Side-chain substitutions in a minibinder against NADH-quinone oxidoreductase subunit C

A site built largely from loops poses a mixed chemical problem. Exposed backbone groups, hydrophobic side chains and charges lie close together, and a binder must offset the water it displaces from each. The site examined here belonged to NADH-quinone oxidoreductase subunit C from Bacteroidota, and the binder was a 67-residue miniprotein that faced it with two helices. All structures and binding effects were computed, and none was measured.

Target sequence: MDNEALKQQITSWEPAAELVEEGSQFLNVIVTPDQLSALAEKLRNEEAMDFDYMFCLTCVDYPEHFMMVYHLRSMKHKHEMVLKARIDDKENPTVDTLCNIWRTAEYHEREVYDLFGIKFNNHPDLRRILLDEDWKGYPLRKDYVDPVNMISY

Starting binder sequence: SFKREMVRAIQEFANKNDEASMQLASLFVEFLRTGAANGWKESDPEYQRLAAEERRRVDAVVAEARQ

Predicted starting complex, target first:
Amino acid sequence: MDNEALKQQITSWEPAAELVEEGSQFLNVIVTPDQLSALAEKLRNEEAMDFDYMFCLTCVDYPEHFMMVYHLRSMKHKHEMVLKARIDDKENPTVDTLCNIWRTAEYHEREVYDLFGIKFNNHPDLRRILLDEDWKGYPLRKDYVDPVNMISY
Amino acid sequence: SFKREMVRAIQEFANKNDEASMQLASLFVEFLRTGAANGWKESDPEYQRLAAEERRRVDAVVAEARQ
């Protein structure tokens, strides 16, 4: 499927999704946390989509929200897209885990939790994986203040 | 600790220069992944060698971003 065909199908499934092509070779689809799981299921399981490979999972800290970013490829159809979830609640940022859809998400979600503090609902083992277990806070947040630096001279 | 130095470098640009902060964050994540994958502690010579290499990369990004 080309980007125009992907756009038409995704719009029919999730009319509220924001579709962005500017500045990217690949279709970018932005949804809310409420919309994420249902759309992800269709992207993975519908024969015409068959996005079986998630090859990148990141988070971006914007002034008004966090953005989860999922890079998806179909090995069969050889099409790619970028799925995004805008998380407006920066005090309690939460989305559903996608690890039941893409197994690779399990550890990447732990990395995002570790560094940004995004919580993933129904994740089987959500705990730090990169930083020391006693590390305070989430150091890739733009408003992070390291309590050790405030004390040490 | 070197991890805290990396966080300080990232935070210097977090609200000033998104390209620099993202480059530094990427370097930090790869450093953390490598250390975790090998089980290295801060006292290990391999960790210290990796941190020294990382420091050079970090210094280059910081110097460019401060211009």

Each round applied one or more substitutions to the parent, the best design up to that point. Substitutions always refer to the binder, and every residue named with a number of 60 or above belongs to the target.

The first round tested R33N in helix 2, where the binder's Arg33 formed a salt bridge with the target's Glu111. The variant was predicted to engage the target far less tightly than the parent and was dropped. Asn33 hydrogen-bonded to Tyr107 and Glu111, but these neutral contacts from a shorter side chain apparently could not replace the charge pair.

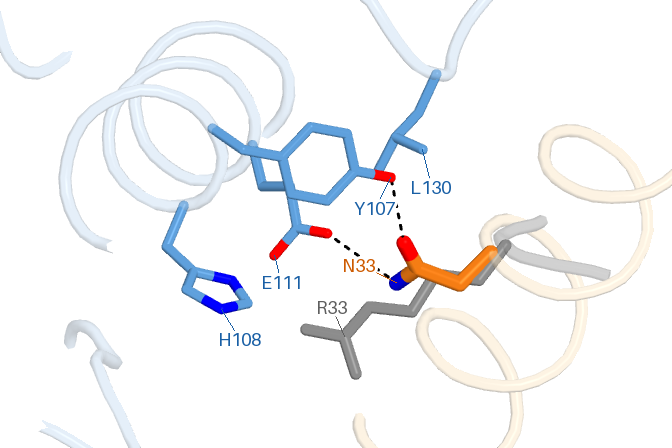
R33N near the target's Tyr107 and Glu111, with the old side chain in gray, the new one in orange and target residues in blue. The close-ups each come from a single predicted structure, whose polar contacts are dashed; the text follows the consensus of the predictions, so the two can differ.

Round 2 introduced Q11W in helix 1. Gln11 hydrogen-bonded to the target backbone at Pro139 and Arg141. Per the model, Q11W probably impaired recognition severely, and the parent was retained. Trp11 kept the bond to Pro139 and packed on Leu140, Arg141 and Lys142, but lacked the bond to Arg141. The binder's Arg4, Ile10 and Ala14 also lost packing, although Arg33 gained some. The indole probably crowded the loop, and it cannot both donate and accept hydrogen bonds as an amide does.

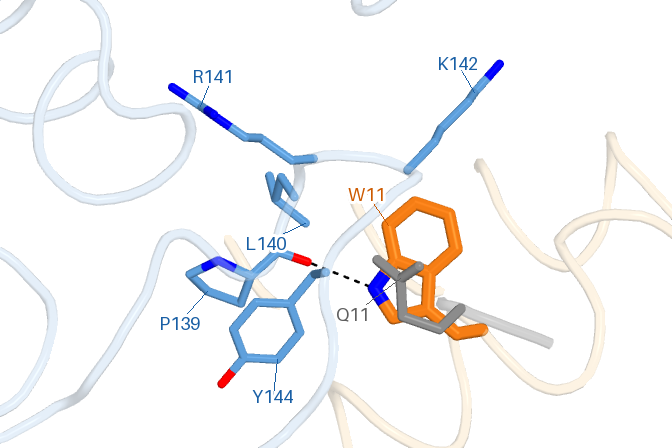
Q11W beside the target loop from Pro139 to Tyr144.

Round 3 combined L32N+R33Q in helix 2. Leu32 rested on the target's Leu130 and Leu131, and Arg33 paired with Glu111. Relative to the parent, the pair seemed to disfavor complex formation strongly in the prediction and was discarded. No reliable binding mode emerged. Losing a hydrophobic contact and a salt bridge together was a plausible cause, but their shares could not be separated.

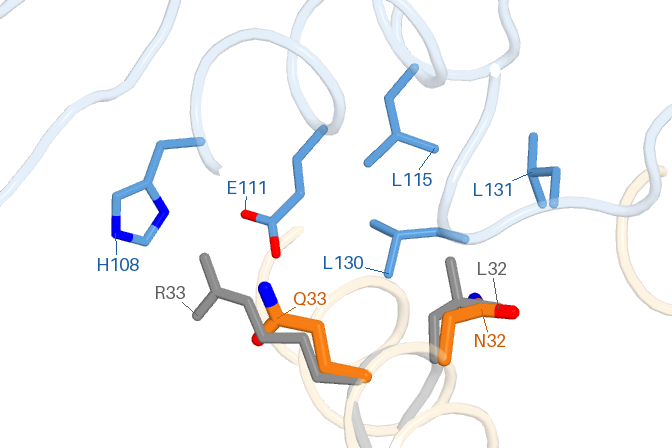
L32N+R33Q laid onto the parent's pose, near the target's Glu111, Leu130 and Leu131.

Round 4 paired K3R+A14R in helix 1. Lys3 formed a salt bridge with the target's Asp132 and packed on Trp135, while Ala14 lay against Lys142. The computed binding verdict was neutral, so the parent stayed. Arg3 reproduced the lysine's contacts, and Arg14 added hydrogen bonds to the backbone of Leu140 and Arg141. The binder's Phe28 gained packing on Leu140, but Gln11 lost its bond to Pro139 and Asp18 its salt bridge with Lys142. Gains and losses may have cancelled.

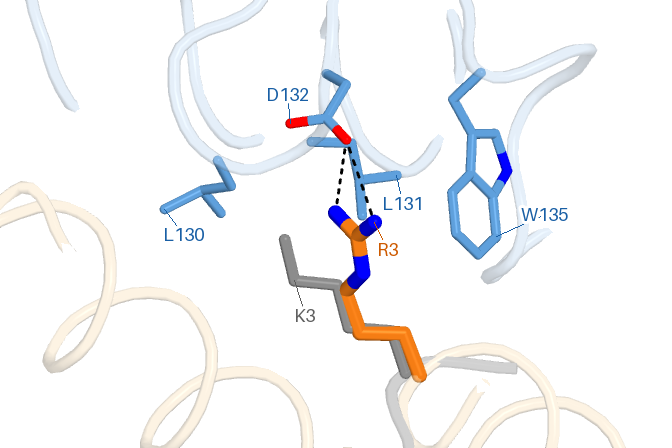
The K3R substitution beside the target's Asp132 and Trp135.

Round 5 examined R8N, at a helix 1 position that only grazed the target's Asn149. With this substitution, the parent was predicted to be roughly matched as a binder, and it was not replaced. Asn8 was just as marginal a contact, which suggested that the position contributed little in this design.

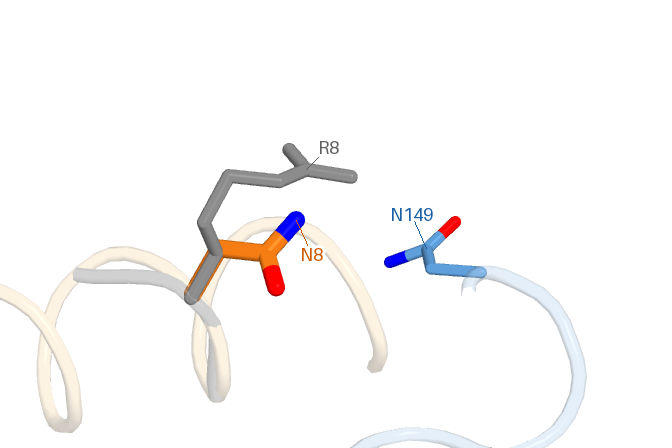
R8N next to the target's Asn149.

Round 6 applied Q11K, replacing the amide that bonded to the backbone of the target's Pro139 and Arg141. The binder bearing Q11K was expected to engage the target less tightly than the parent and was set aside. Lys11 packed on Tyr144 but made neither hydrogen bond. The binder's Ala14 and Asp18 lost contact with Lys142, and Ala25 with Leu140. As with tryptophan, the likely problem was the missing amide, which appeared to hold this loop against the binder.

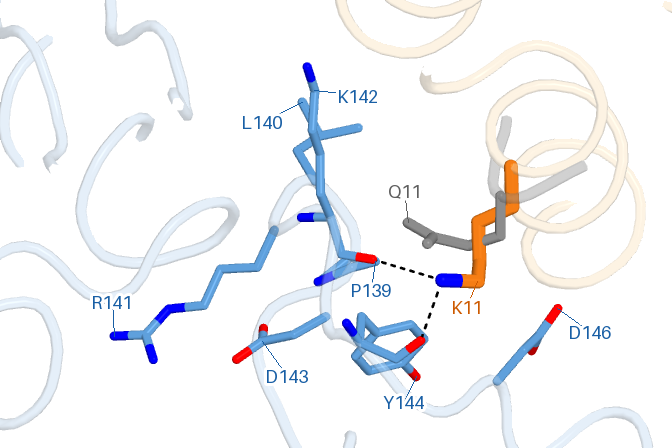
Q11K near the target's Pro139, Arg141 and Tyr144.

Round 7 tested R4S in helix 1. Arg4 packed on the target's Trp135 and Val148 and formed a salt bridge with Asp146. Per the model, R4S probably left recognition intact, and the parent was kept. Ser4 merely brushed Trp135, and the only gain was packing of the binder's Arg33 on Glu111. The contacts did not explain this tolerance well, although an exposed salt bridge often gains little over hydration of its separate charges.

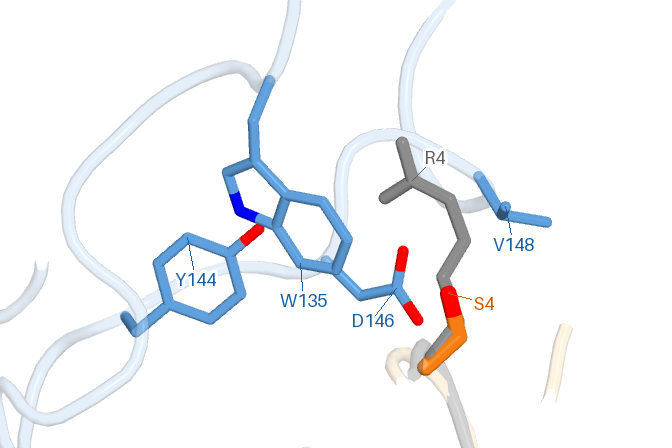
R4S near the target's Trp135, Asp146 and Val148.

Round 8 joined R4A+L32V, shortening both the arginine that met the target's Trp135, Asp146 and Val148 and the leucine that met Leu130 and Leu131. The pair seemed to disfavor the modelled complex strongly and was rejected. The variant could not be placed on the target with confidence. Because serine had been tolerated at position 4, L32V was the likelier cause, though this round did not isolate it.

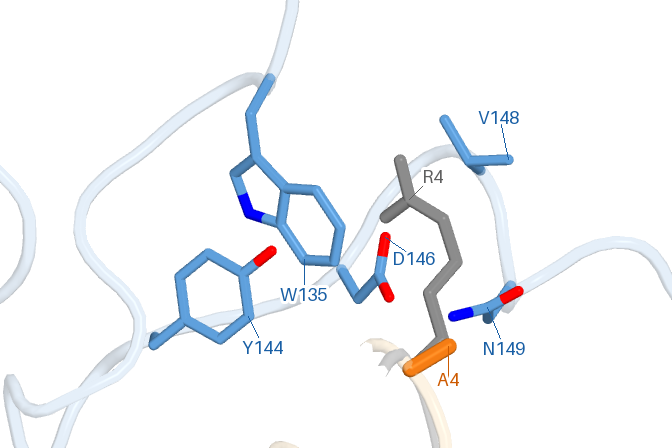
The R4A substitution near the target's Trp135, Asp146 and Val148.

Round 9 introduced A25I in helix 2, where the methyl group of Ala25 touched the target's Leu140. The predicted verdict on binding was unfavorable, and alanine was retained. Ile25 still packed on Leu140, but the binder's Gln11 lost its hydrogen bond to Pro139. The larger, branched side chain may have nudged the loop out of position without reaching any new partner.

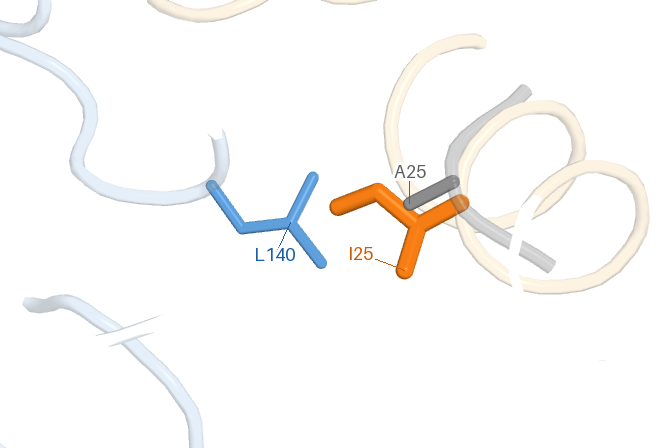
A25I against the target's Leu140.

Round 10 examined S21Y in helix 2, where Ser21 had no persistent contact with the target. The calculations indicated that the parent would be outperformed as a binder, and the variant became the new parent. Tyr21 hydrogen-bonded to the backbone of Leu140 and packed on Lys142. Tyrosine probably spanned a gap that serine could not, offering a hydroxyl to the backbone and a flat ring to the lysine.

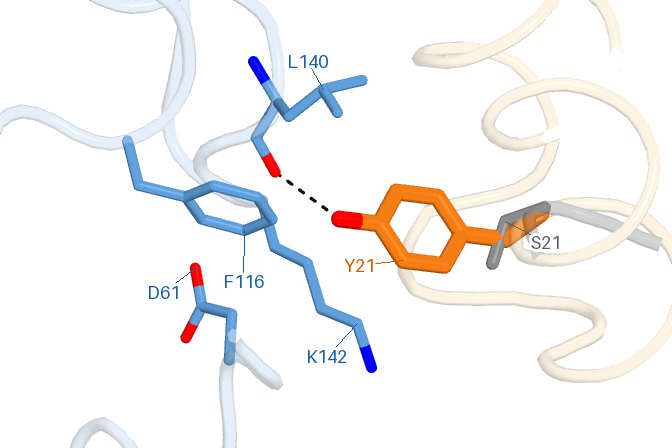
S21Y near the target's Leu140 and Lys142.

Round 11 tested L32V alone, at the position that packed on the target's Leu130 and Leu131. This binder was predicted to engage the target much less tightly than the parent and was not carried forward. Val32 reached Leu130 but no longer Leu131. Valine is one carbon shorter and less suited to helices, so hydrophobicity alone seemed insufficient. The result also supported the reading of round 8.

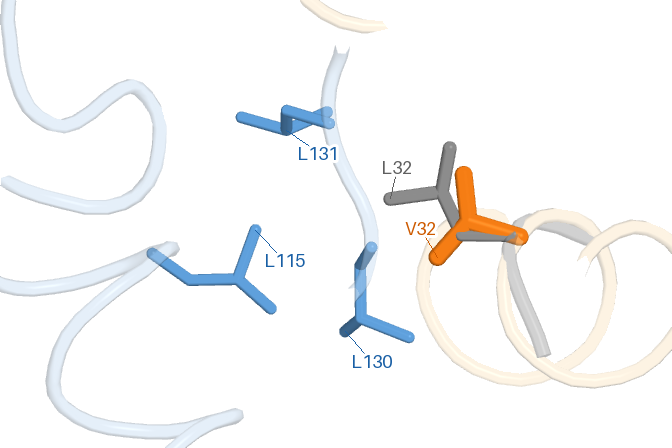
L32V facing the target's Leu130 and Leu131.

Round 12 applied Q11F. In this parent, Gln11 packed on the target's Tyr144 as well as bonding to the backbone of Pro139 and Arg141. According to the model, Q11F probably impaired recognition greatly, and glutamine stayed. Phe11 preserved only the Tyr144 packing. Its ring could not satisfy the loop's polar backbone groups, consistent with the need for an amide inferred from tryptophan and lysine.

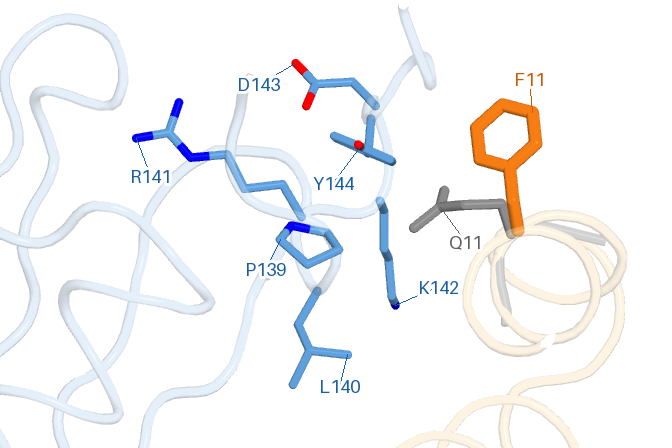
Q11F near the target's Pro139, Arg141 and Tyr144.

Round 13 introduced L32W, enlarging the side chain that lay on the target's Leu130 and Leu131. Compared with the parent, L32W seemed to disfavor complex formation heavily in the calculations and was dropped. Trp32 made only glancing contact with Leu130. The binder's Lys3 gained a hydrogen bond to the Leu130 backbone and Phe28 packed on Leu115, but these did not compensate. The indole was probably too bulky to sit where leucine had.

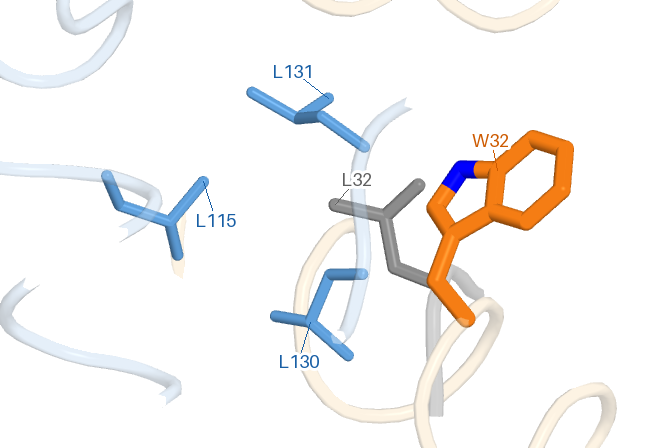
L32W near the target's Leu115, Leu130 and Leu131.

Round 14 combined K3P+V29L. Lys3, near the start of helix 1, paired with the target's Asp132 and packed on Trp135, while Val29 in helix 2 lightly touched Leu115 and Leu140. The computed binding verdict was favorable, and both substitutions passed into the new parent. Pro3 kept the Trp135 packing without the salt bridge, Leu29 grazed Glu111, Leu115 and Leu130, and the binder's Arg8 gained a hydrogen bond to Asn149. These contacts offered no clear explanation. Proline can suit the first turn of a helix, and leucine favors helices more than valine does, but neither substitution was tested alone.

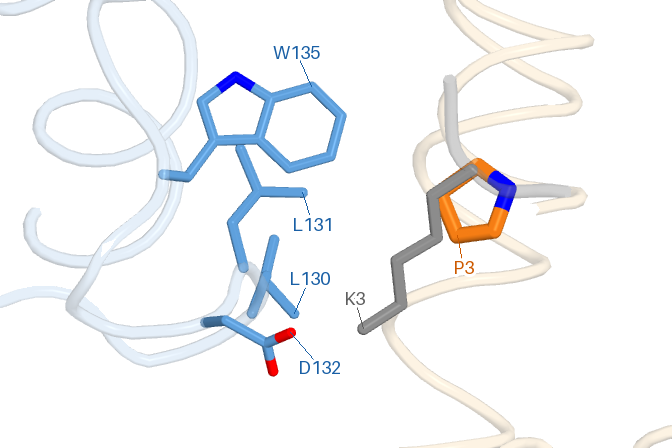
The K3P substitution beside the target's Asp132 and Trp135.

Round 15 tested V7G in helix 1, where Val7 packed among the target's Trp135, Pro139 and Tyr144. The parent was predicted to remain the better binder and was kept. Gly7 held no lasting contact, although the binder's Arg8 gained a salt bridge with Asp146 and Phe28 packed on Pro139. Glycine probably left a gap among these rings and may also have loosened the helix.

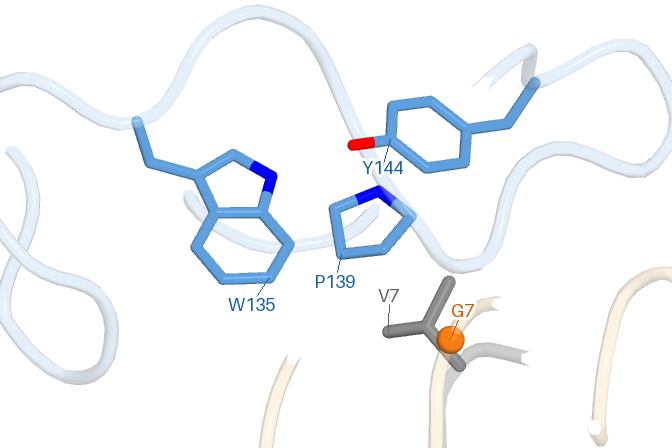
V7G among the target's Trp135, Pro139 and Tyr144.

Round 16 paired D18N+F28G in helix 2. Asp18 formed a salt bridge with the target's Lys142, and Phe28 sat at the fringe of Leu115, Leu131, Pro139 and Leu140. The binder bearing both was expected to engage the target far less tightly than the parent and was discarded. The model found no dependable orientation for it. The lost charge, the missing ring or a glycine within the helix could each have contributed.

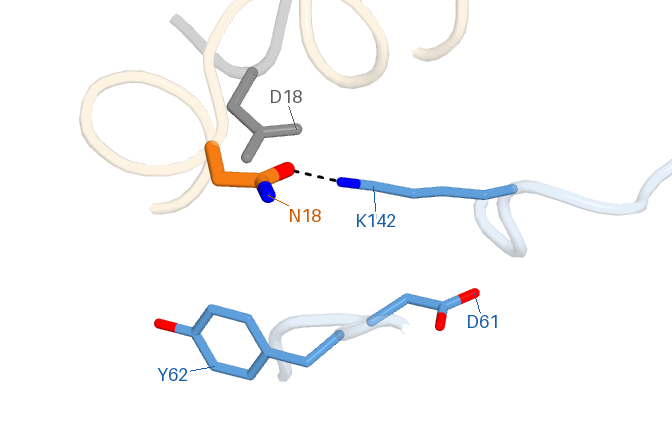
The D18N substitution near the target's Asp61, Tyr62 and Lys142.

Round 17 examined Y21D+L32F. Tyr21 bonded to the backbone of the target's Leu140 and packed on Lys142, and Leu32 contacted Leu130 and Leu131. Per the model, the pair probably impaired recognition severely, and the parent stood. The position of the bound variant was unresolved. Aspartate lacks the reach of tyrosine, and phenylalanine may have fitted poorly as tryptophan had, but neither effect was isolated.

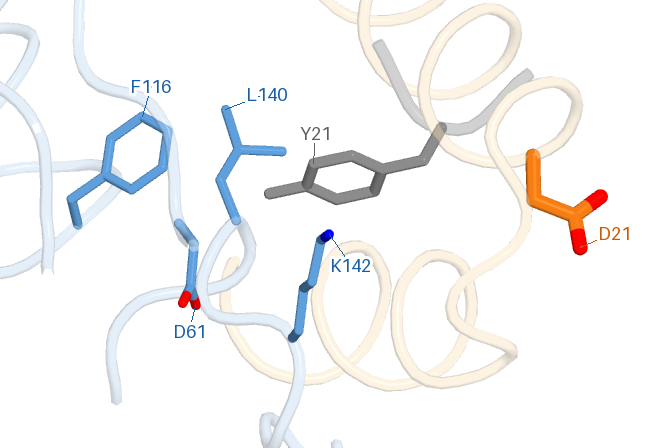
Y21D laid onto the parent's pose, near the target's Asp61, Leu140 and Lys142.

Round 18 applied F28A+L32Q. Phe28 skirted the target's Leu115, Leu131, Pro139 and Leu140, and Leu32 packed on Leu130 and Leu131. Relative to the parent, the pair seemed to disfavor the predicted complex strongly and was not adopted. No trustworthy arrangement of the complex was obtained. Together the substitutions removed much of the nonpolar surface of helix 2, which probably left the target's leucines without a suitable partner.

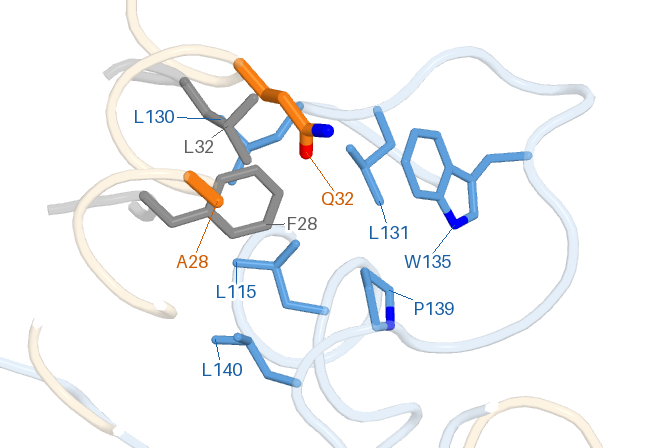
F28A+L32Q laid onto the parent's pose, near the target's Leu115, Leu130, Leu131 and Leu140.

The best design overall was that of round 14, carrying K3P+S21Y+V29L. It was predicted to bind far better than the starting design, and its interface was modelled with confidence.

Final binder sequence: SFPREMVRAIQEFANKNDEAYMQLASLFLEFLRTGAANGWKESDPEYQRLAAEERRRVDAVVAEARQ

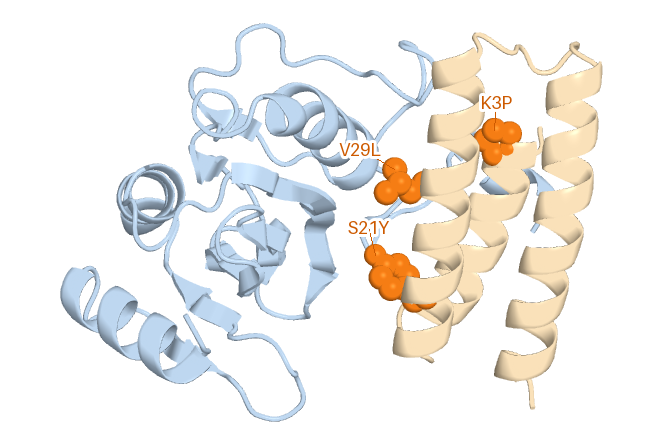
The final complex, with the target in pale blue, the binder in pale orange and the side chains that differ from the start as orange spheres.

The predictions favored a binder that gripped the target's Pro139 to Lys142 loop through its backbone, using the amide of Gln11 and the hydroxyl of Tyr21. Around the loop, they favored nonpolar side chains of fitting size, with Val7 among Trp135, Pro139 and Tyr144 and a small Ala25 against Leu140. Further along helix 2, they favored Leu32 on the target's Leu130 and Leu131 and a long, positive Arg33 opposite Glu111. Pro3 and Leu29 were supported only as a pair, and the separate value of Asp18 and Phe28 remained uncertain. Positions 4 and 8 tolerated the smaller polar residues tried there. The changes to avoid, by these predictions, were aromatic residues or lysine at position 11, glycine at 7, added bulk at 25, a smaller or much larger residue at 32, and loss of the long, charged side chain at 33.